# Mutations in a minibinder directed at a Hymenobacter DUF4177 protein

The target was a DUF4177 domain-containing protein from an unclassified Hymenobacter, possibly represented by a single domain. Its site combined helix and strand residues with neighbouring loops.

Target sequence: MHFLFCLRPWRTLLMGLLLALGSRPAAAQLLAPSLARSYDFLTVTMVESTAKSLSKLLIAPAFNGRTEIQLDAVAAFSPGSRLDQLRRNNEVLTQSLGELSSAGWELIQVAPATLPTDKDVSVTRYLFRKAKS

Starting 63-residue minibinder: MTAEEILEYLKENFPREDYEDVESLVEDAEDAGLEIISFEEVVEYLKNLVRMIRRFKREFLGQ

The two are predicted to dock like this:
């Protein structure tokens, strides 16, 4: 019965081949993590100032068709008005962060910008990422 | 000092492009309920504010 001996070597070769093919998923795994790490980036720059023309959220690139959102100027003389304006500005920021989050943007850094000595302007940058599909 | 006096100063001393920032400061001073001080002090603050705005736009906004 020489046919039975011929079949046994083929089973060993098929199992060896299957094991070799099974080890190839490691190459696919290396490719998949690389593709999953490709990101788009977005910045929101919050400029807080006593000057209305500077009091803005700056968004780059444009999000929902906007590159700027107007904020309230922070009152220089009236403490009561200043507090209300800061609250409204925080509400605008929070709403914008929520919209970005709902669109898949992940906040990865918040940092103050370094400016020349100017006590009337505060700049904060928010960095986001979103995985490319 | 009255809002009308400050508004006339704005028209004579600031281009229209700075009006929103200067007008907002005048309204803030009125809301504070101050007899702020002196007209000269308000004017000096306005000049410094405009200078800061122009510097910031030039250096950080590329304008």

All structures and outcomes were computed predictions, not laboratory measurements. Each candidate was made by mutating the binder that was the best design so far.

## D21->H and K57->T

Binder D21 hydrogen-bonded to target S53 and the K52 and S53 backbone, while binder K57 contacted target L54. Predicted binding trailed that of the starting design. The candidate could not be placed reliably, possibly because it lacked the aspartate's hydrogen bonds.

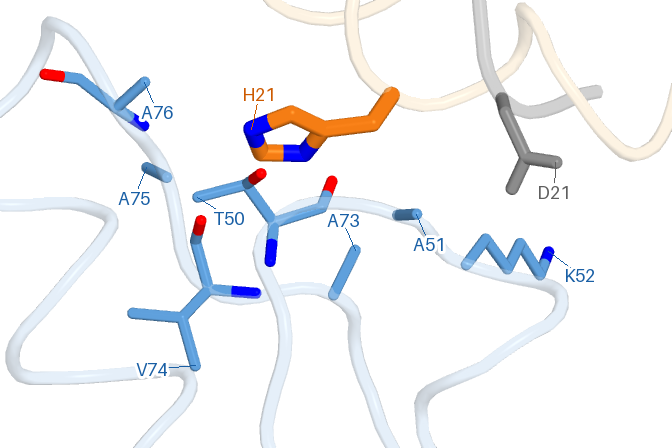
D21->H overlaid on the earlier pose, with the old side chain gray, the new orange and target residues, including A51 and K52, blue. Only one of the repeated predictions is pictured each time, with dashes for its possible hydrogen bonds; the text follows the consensus of the predictions, so the two can differ.

## F14->Y and Y45->K

Binder loop residue F14 had no steady target contact, and Y45 in helix 3 grazed target T50, A76 and D120. The mutations reduced predicted binding. The pose was uncertain, and such marginal contacts did not explain the loss.

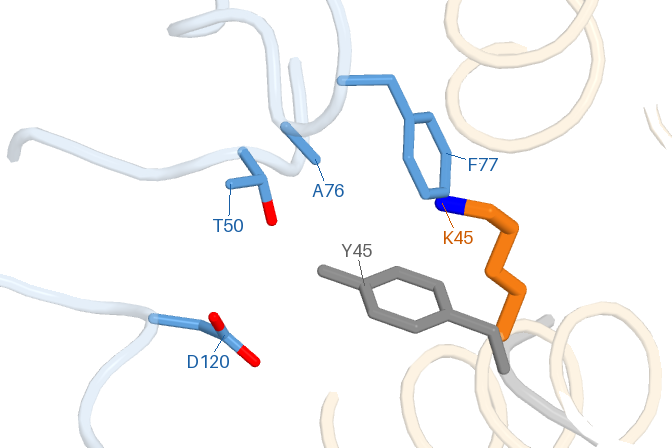
Y45->K overlaid on the earlier pose, near target T50, F77 and D120.

## A29->V and F56->Y

Binder A29 touched target F77, while binder F56 lay against target V47, L54, L115, V121 and V123. The pair weakened the modelled interaction. No dependable pose emerged; valine may have crowded F77, or the tyrosine hydroxyl may have suited the nonpolar patch poorly.

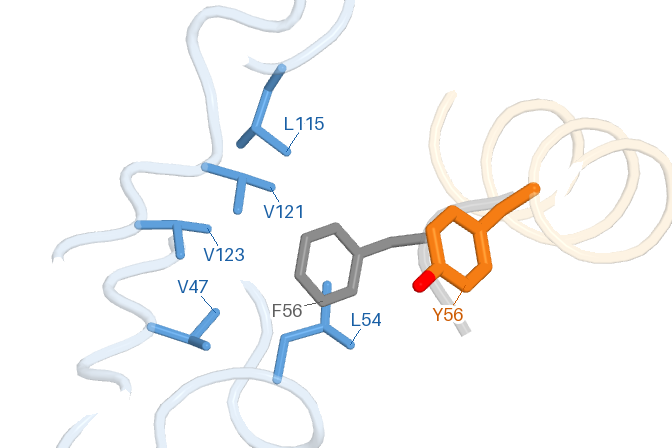
F56->Y overlaid on the earlier pose, near target V47, L54 and V123.

## D28->A and M52->R

Binder D28 hydrogen-bonded to the backbone of target A76, F77 and S78, and binder M52 contacted target L54, D118 and V121. This candidate was predicted to bind less well than the start. Its placement was unresolved, plausibly because alanine cannot form those bonds or arginine brought charge beside hydrophobic residues.

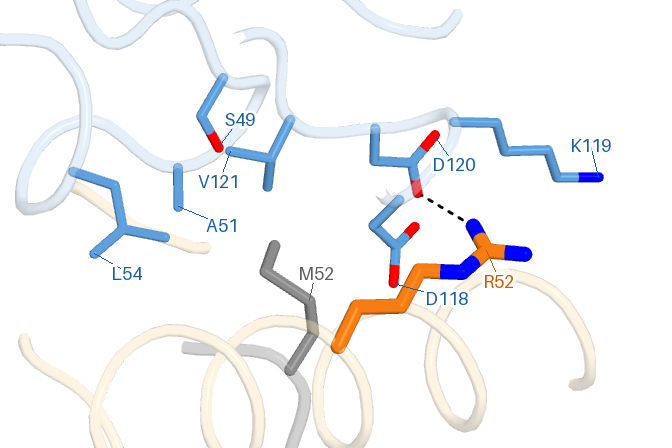
M52->R near target L54, D118 and V121.

## D28->Y and F56->M

Binder D28 held the target loop around F77, and binder F56 covered the hydrophobic patch. Predicted affinity fell. The pose was unreliable, with lost backbone hydrogen bonds and lost aromatic packing both possible causes.

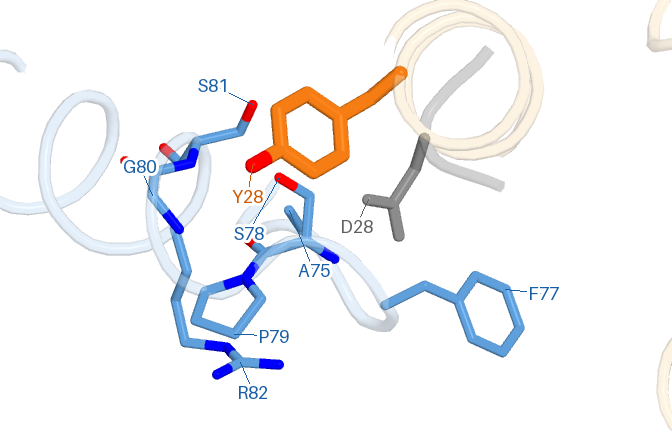
D28->Y overlaid on the earlier pose, near target A75, F77 and S78.

## A32->L and R55->Q

Binder A32 rested against target F77 and S78, whereas binder R55 only brushed target P116. Computed binding fell short of the starting design's. No clear pose was found; leucine may have been too bulky beside the loop.

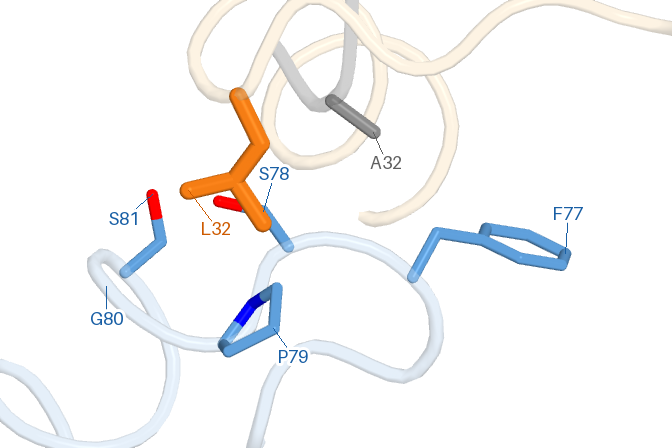
A32->L overlaid on the earlier pose, near target F77 and S78.

## D31->N and Y45->H

Binder D31 lightly touched target S78 and S81, and binder Y45 was similarly peripheral. Together the mutations lowered predicted binding. The geometry was uncertain, and the original contacts offered no clear reason.

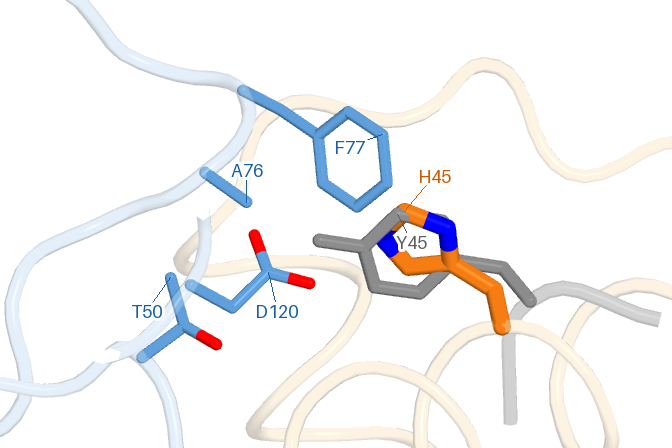
Y45->H overlaid on the earlier pose, near target T50, A76 and D120.

## D31->N and F56->I

Binder D31 skirted target S78 and S81, while binder F56 occupied the patch around target V121. The modelled interaction became weaker. The candidate had no reliable placement; isoleucine may have covered the patch less well, although D31->N could also have contributed.

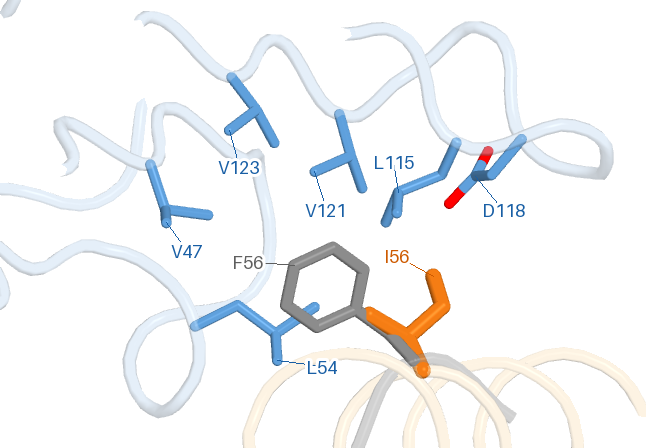
F56->I near target V47, L54, V121 and V123.

## D21->Y and F60->I

Binder D21 hydrogen-bonded to target K52 and S53, and binder F60 contacted target L115. The candidate was expected to bind worse than the start. Its pose was unresolved. Like histidine, tyrosine may have been a poor substitute for a compact carboxylate beside the backbone.

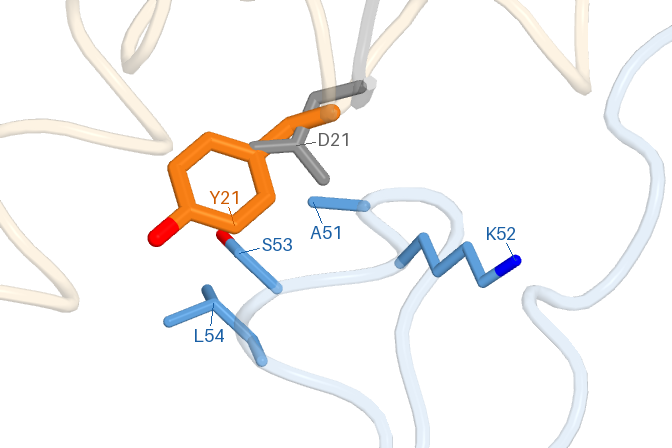
D21->Y overlaid on the earlier pose, near target K52 and S53.

## R55->A and L61->R

In helix 3, binder R55 grazed target P116, and binder L61 grazed target L54 and L58. Predicted affinity was reduced, so the start remained the best design so far. The pose was uncertain, and these faint contacts left the result unexplained.

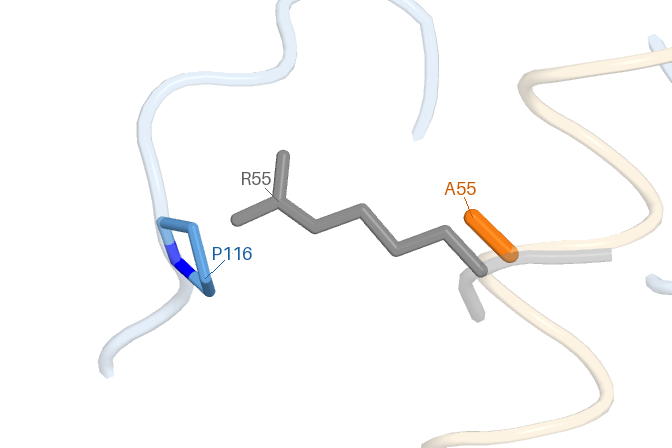
R55->A overlaid on the earlier pose, near target P116.

## I37->V and E59->D

Binder loop residue I37 made no steady target contact, and E59 in helix 3 brushed target P116. Predicted binding far surpassed that of the start, and both mutations were carried forward.

Binder V37 now contacted target F77, while binder D59 had no stable partner. Elsewhere, binder S24 gained contact with target K52, and binder D21 lost contact with target A51. Fuller enclosure of the F77 ring may have helped, but neither mutation was tested alone.

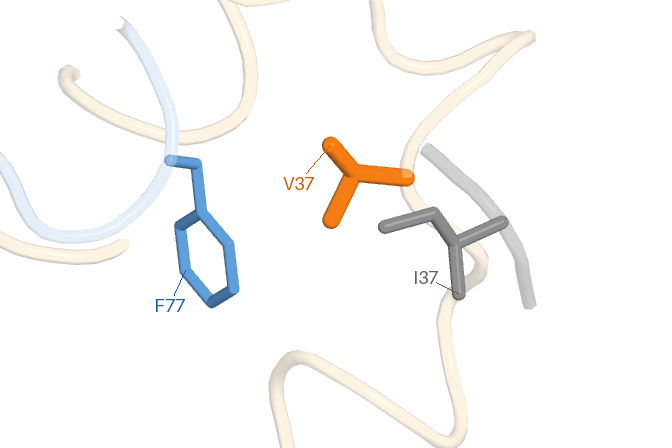
I37->V beside target F77, with the old binder overlaid on the new pose.

## S24->T and M52->Q

Binder S24 touched target K52, and binder M52 lay against target L54, D118 and V121. The mutations greatly reduced predicted binding relative to the best design so far. No trustworthy pose resulted. Glutamine, like arginine, may have been too polar here, though threonine's effect could not be separated.

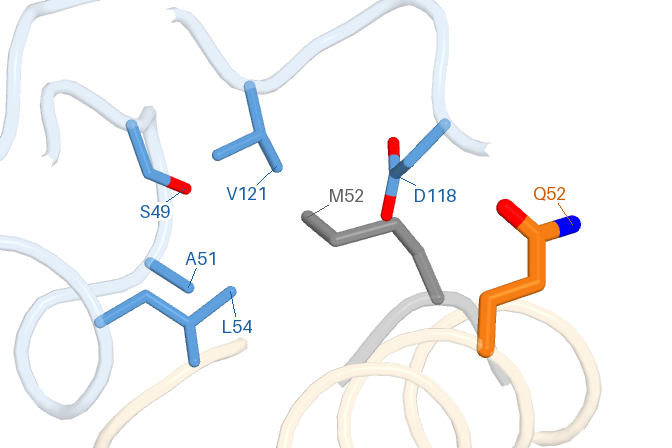
M52->Q near target L54, D118 and V121.

## D18->Y and Y45->K

Binder D18 in helix 2 had no steady target contact. Binder Y45 by now hydrogen-bonded to target T50 and contacted A76 and F77. The pair strengthened the modelled interaction, and both mutations were kept.

Binder K45 lay against target F77 and formed a salt bridge with target D120, while binder Y18 made no lasting contact. Binder V42 also reached F77, although packing was lost between binder D28 and target A76 and between binder F56 and target L115. Lysine's aliphatic stem and charged tip plausibly suited this spot. However, Y45->K had fared worse alongside F14->Y, so any benefit apparently depended on the surrounding sequence.

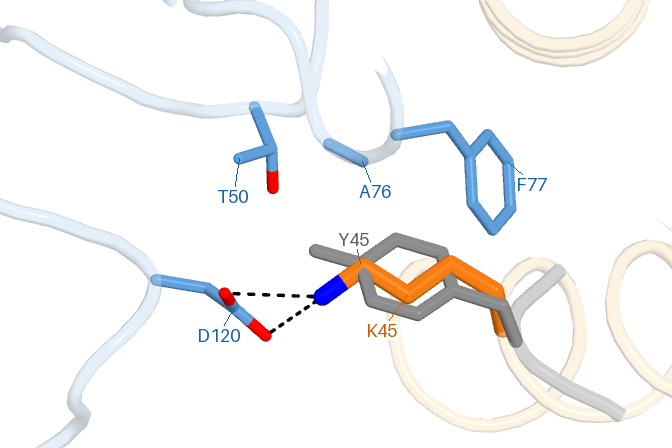
Y45->K near target T50, A76, F77 and D120.

## D21->L and F60->W

Binder D21 still hydrogen-bonded to target K52 and S53, and binder F60 contacted target T45, L115 and V123. The candidate was predicted to bind far worse than the best design so far. It could not be positioned with confidence. Leucine's side chain cannot hydrogen-bond, and tryptophan may have been too large.

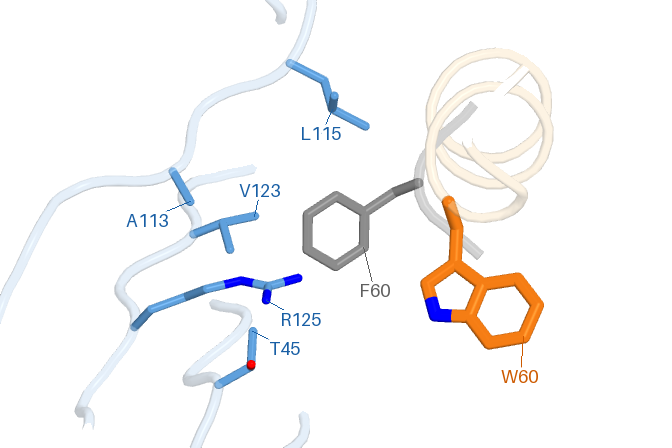
F60->W overlaid on the earlier pose, near target T45, L115 and V123.

## A29->N and I53->V

Binder A29 touched target F77, and binder I53 contacted target A51 and L54. Predicted affinity dropped sharply. Binder N29 still met F77, but binder V53 reached only L54. The salt bridge disappeared, as did contacts of binder E20 with target S53 and binder L49 with target T50. A larger, polar group beside the ring or a shorter side chain at position 53 may have shifted the binder.

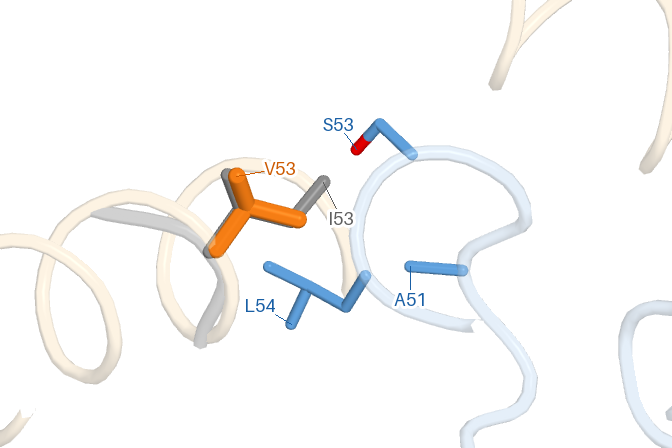
I53->V near target A51, S53 and L54.

## S24->Y and I53->H

Binder S24 lay beside target K52, and binder I53 against target A51 and L54. Computed binding lagged far behind the best design so far. Binder Y24 hydrogen-bonded to target Q85 and the A73 backbone, and binder H53 to target S53. However, binder D21 lost a hydrogen bond to S53, and binder E20 lost its contacts with target K52 and S53. The new bonds may have displaced more useful ones.

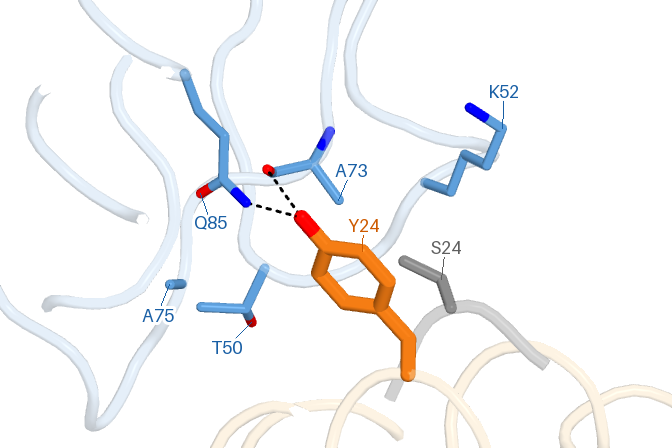
S24->Y near target K52, A73 and Q85.

## V37->E and K45->E

Binder V37 and K45 both contacted target F77, and K45 paired with target D120. The mutations greatly reduced predicted binding. Neither glutamate held a steady contact, and binder E20 and L49 lost target S53 and T50, respectively. Poorer packing around F77 and repulsion from D120 were likely causes.

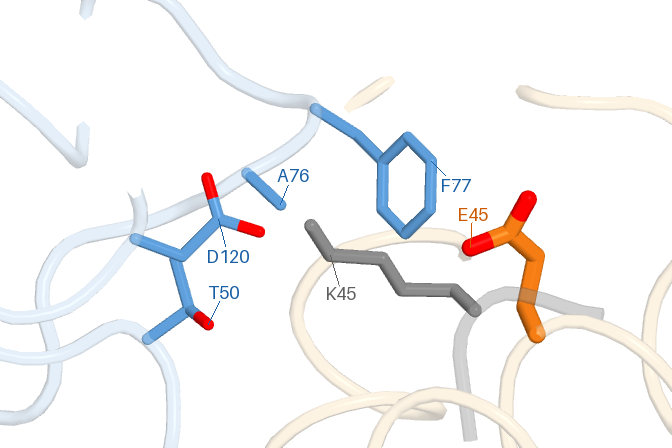
K45->E near target F77 and D120.

## The final design and the target's preferences

The best design overall carried D18->Y, I37->V, Y45->K and E59->D, and was predicted to bind far better than the start.

Final sequence: MTAEEILEYLKENFPREYYEDVESLVEDAEDAGLEIVSFEEVVEKLKNLVRMIRRFKRDFLGQ

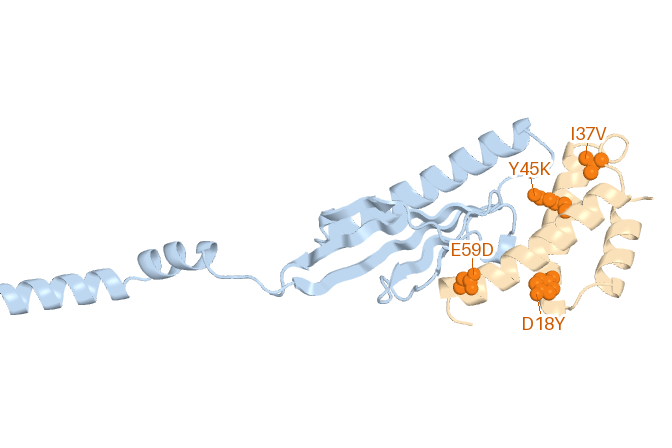
The final complex, with the target pale blue, the binder pale orange and side chains that differ from the start as orange spheres.

Because mutations came in pairs, preferences at single positions remained inferences. The predictions favored covering two hydrophobic features. Target F77 was surrounded by binder L25, A29, A32, V37 and V42, with small side chains preferred at 29 and 32. The patch spanning target L54, L115, V121 and V123 took nonpolar binder M52 and I53 and the rings of F56 and F60.

Among polar contacts, the predictions favored binder aspartates at 21 and 28 to hydrogen-bond with the target backbone and, in the final sequence context, lysine at 45 opposite target D120. They disfavored replacing either aspartate, enlarging the alanines beside F77, adding polarity or changing side-chain shape over the hydrophobic patch, and placing negative charges at binder positions 37 and 45.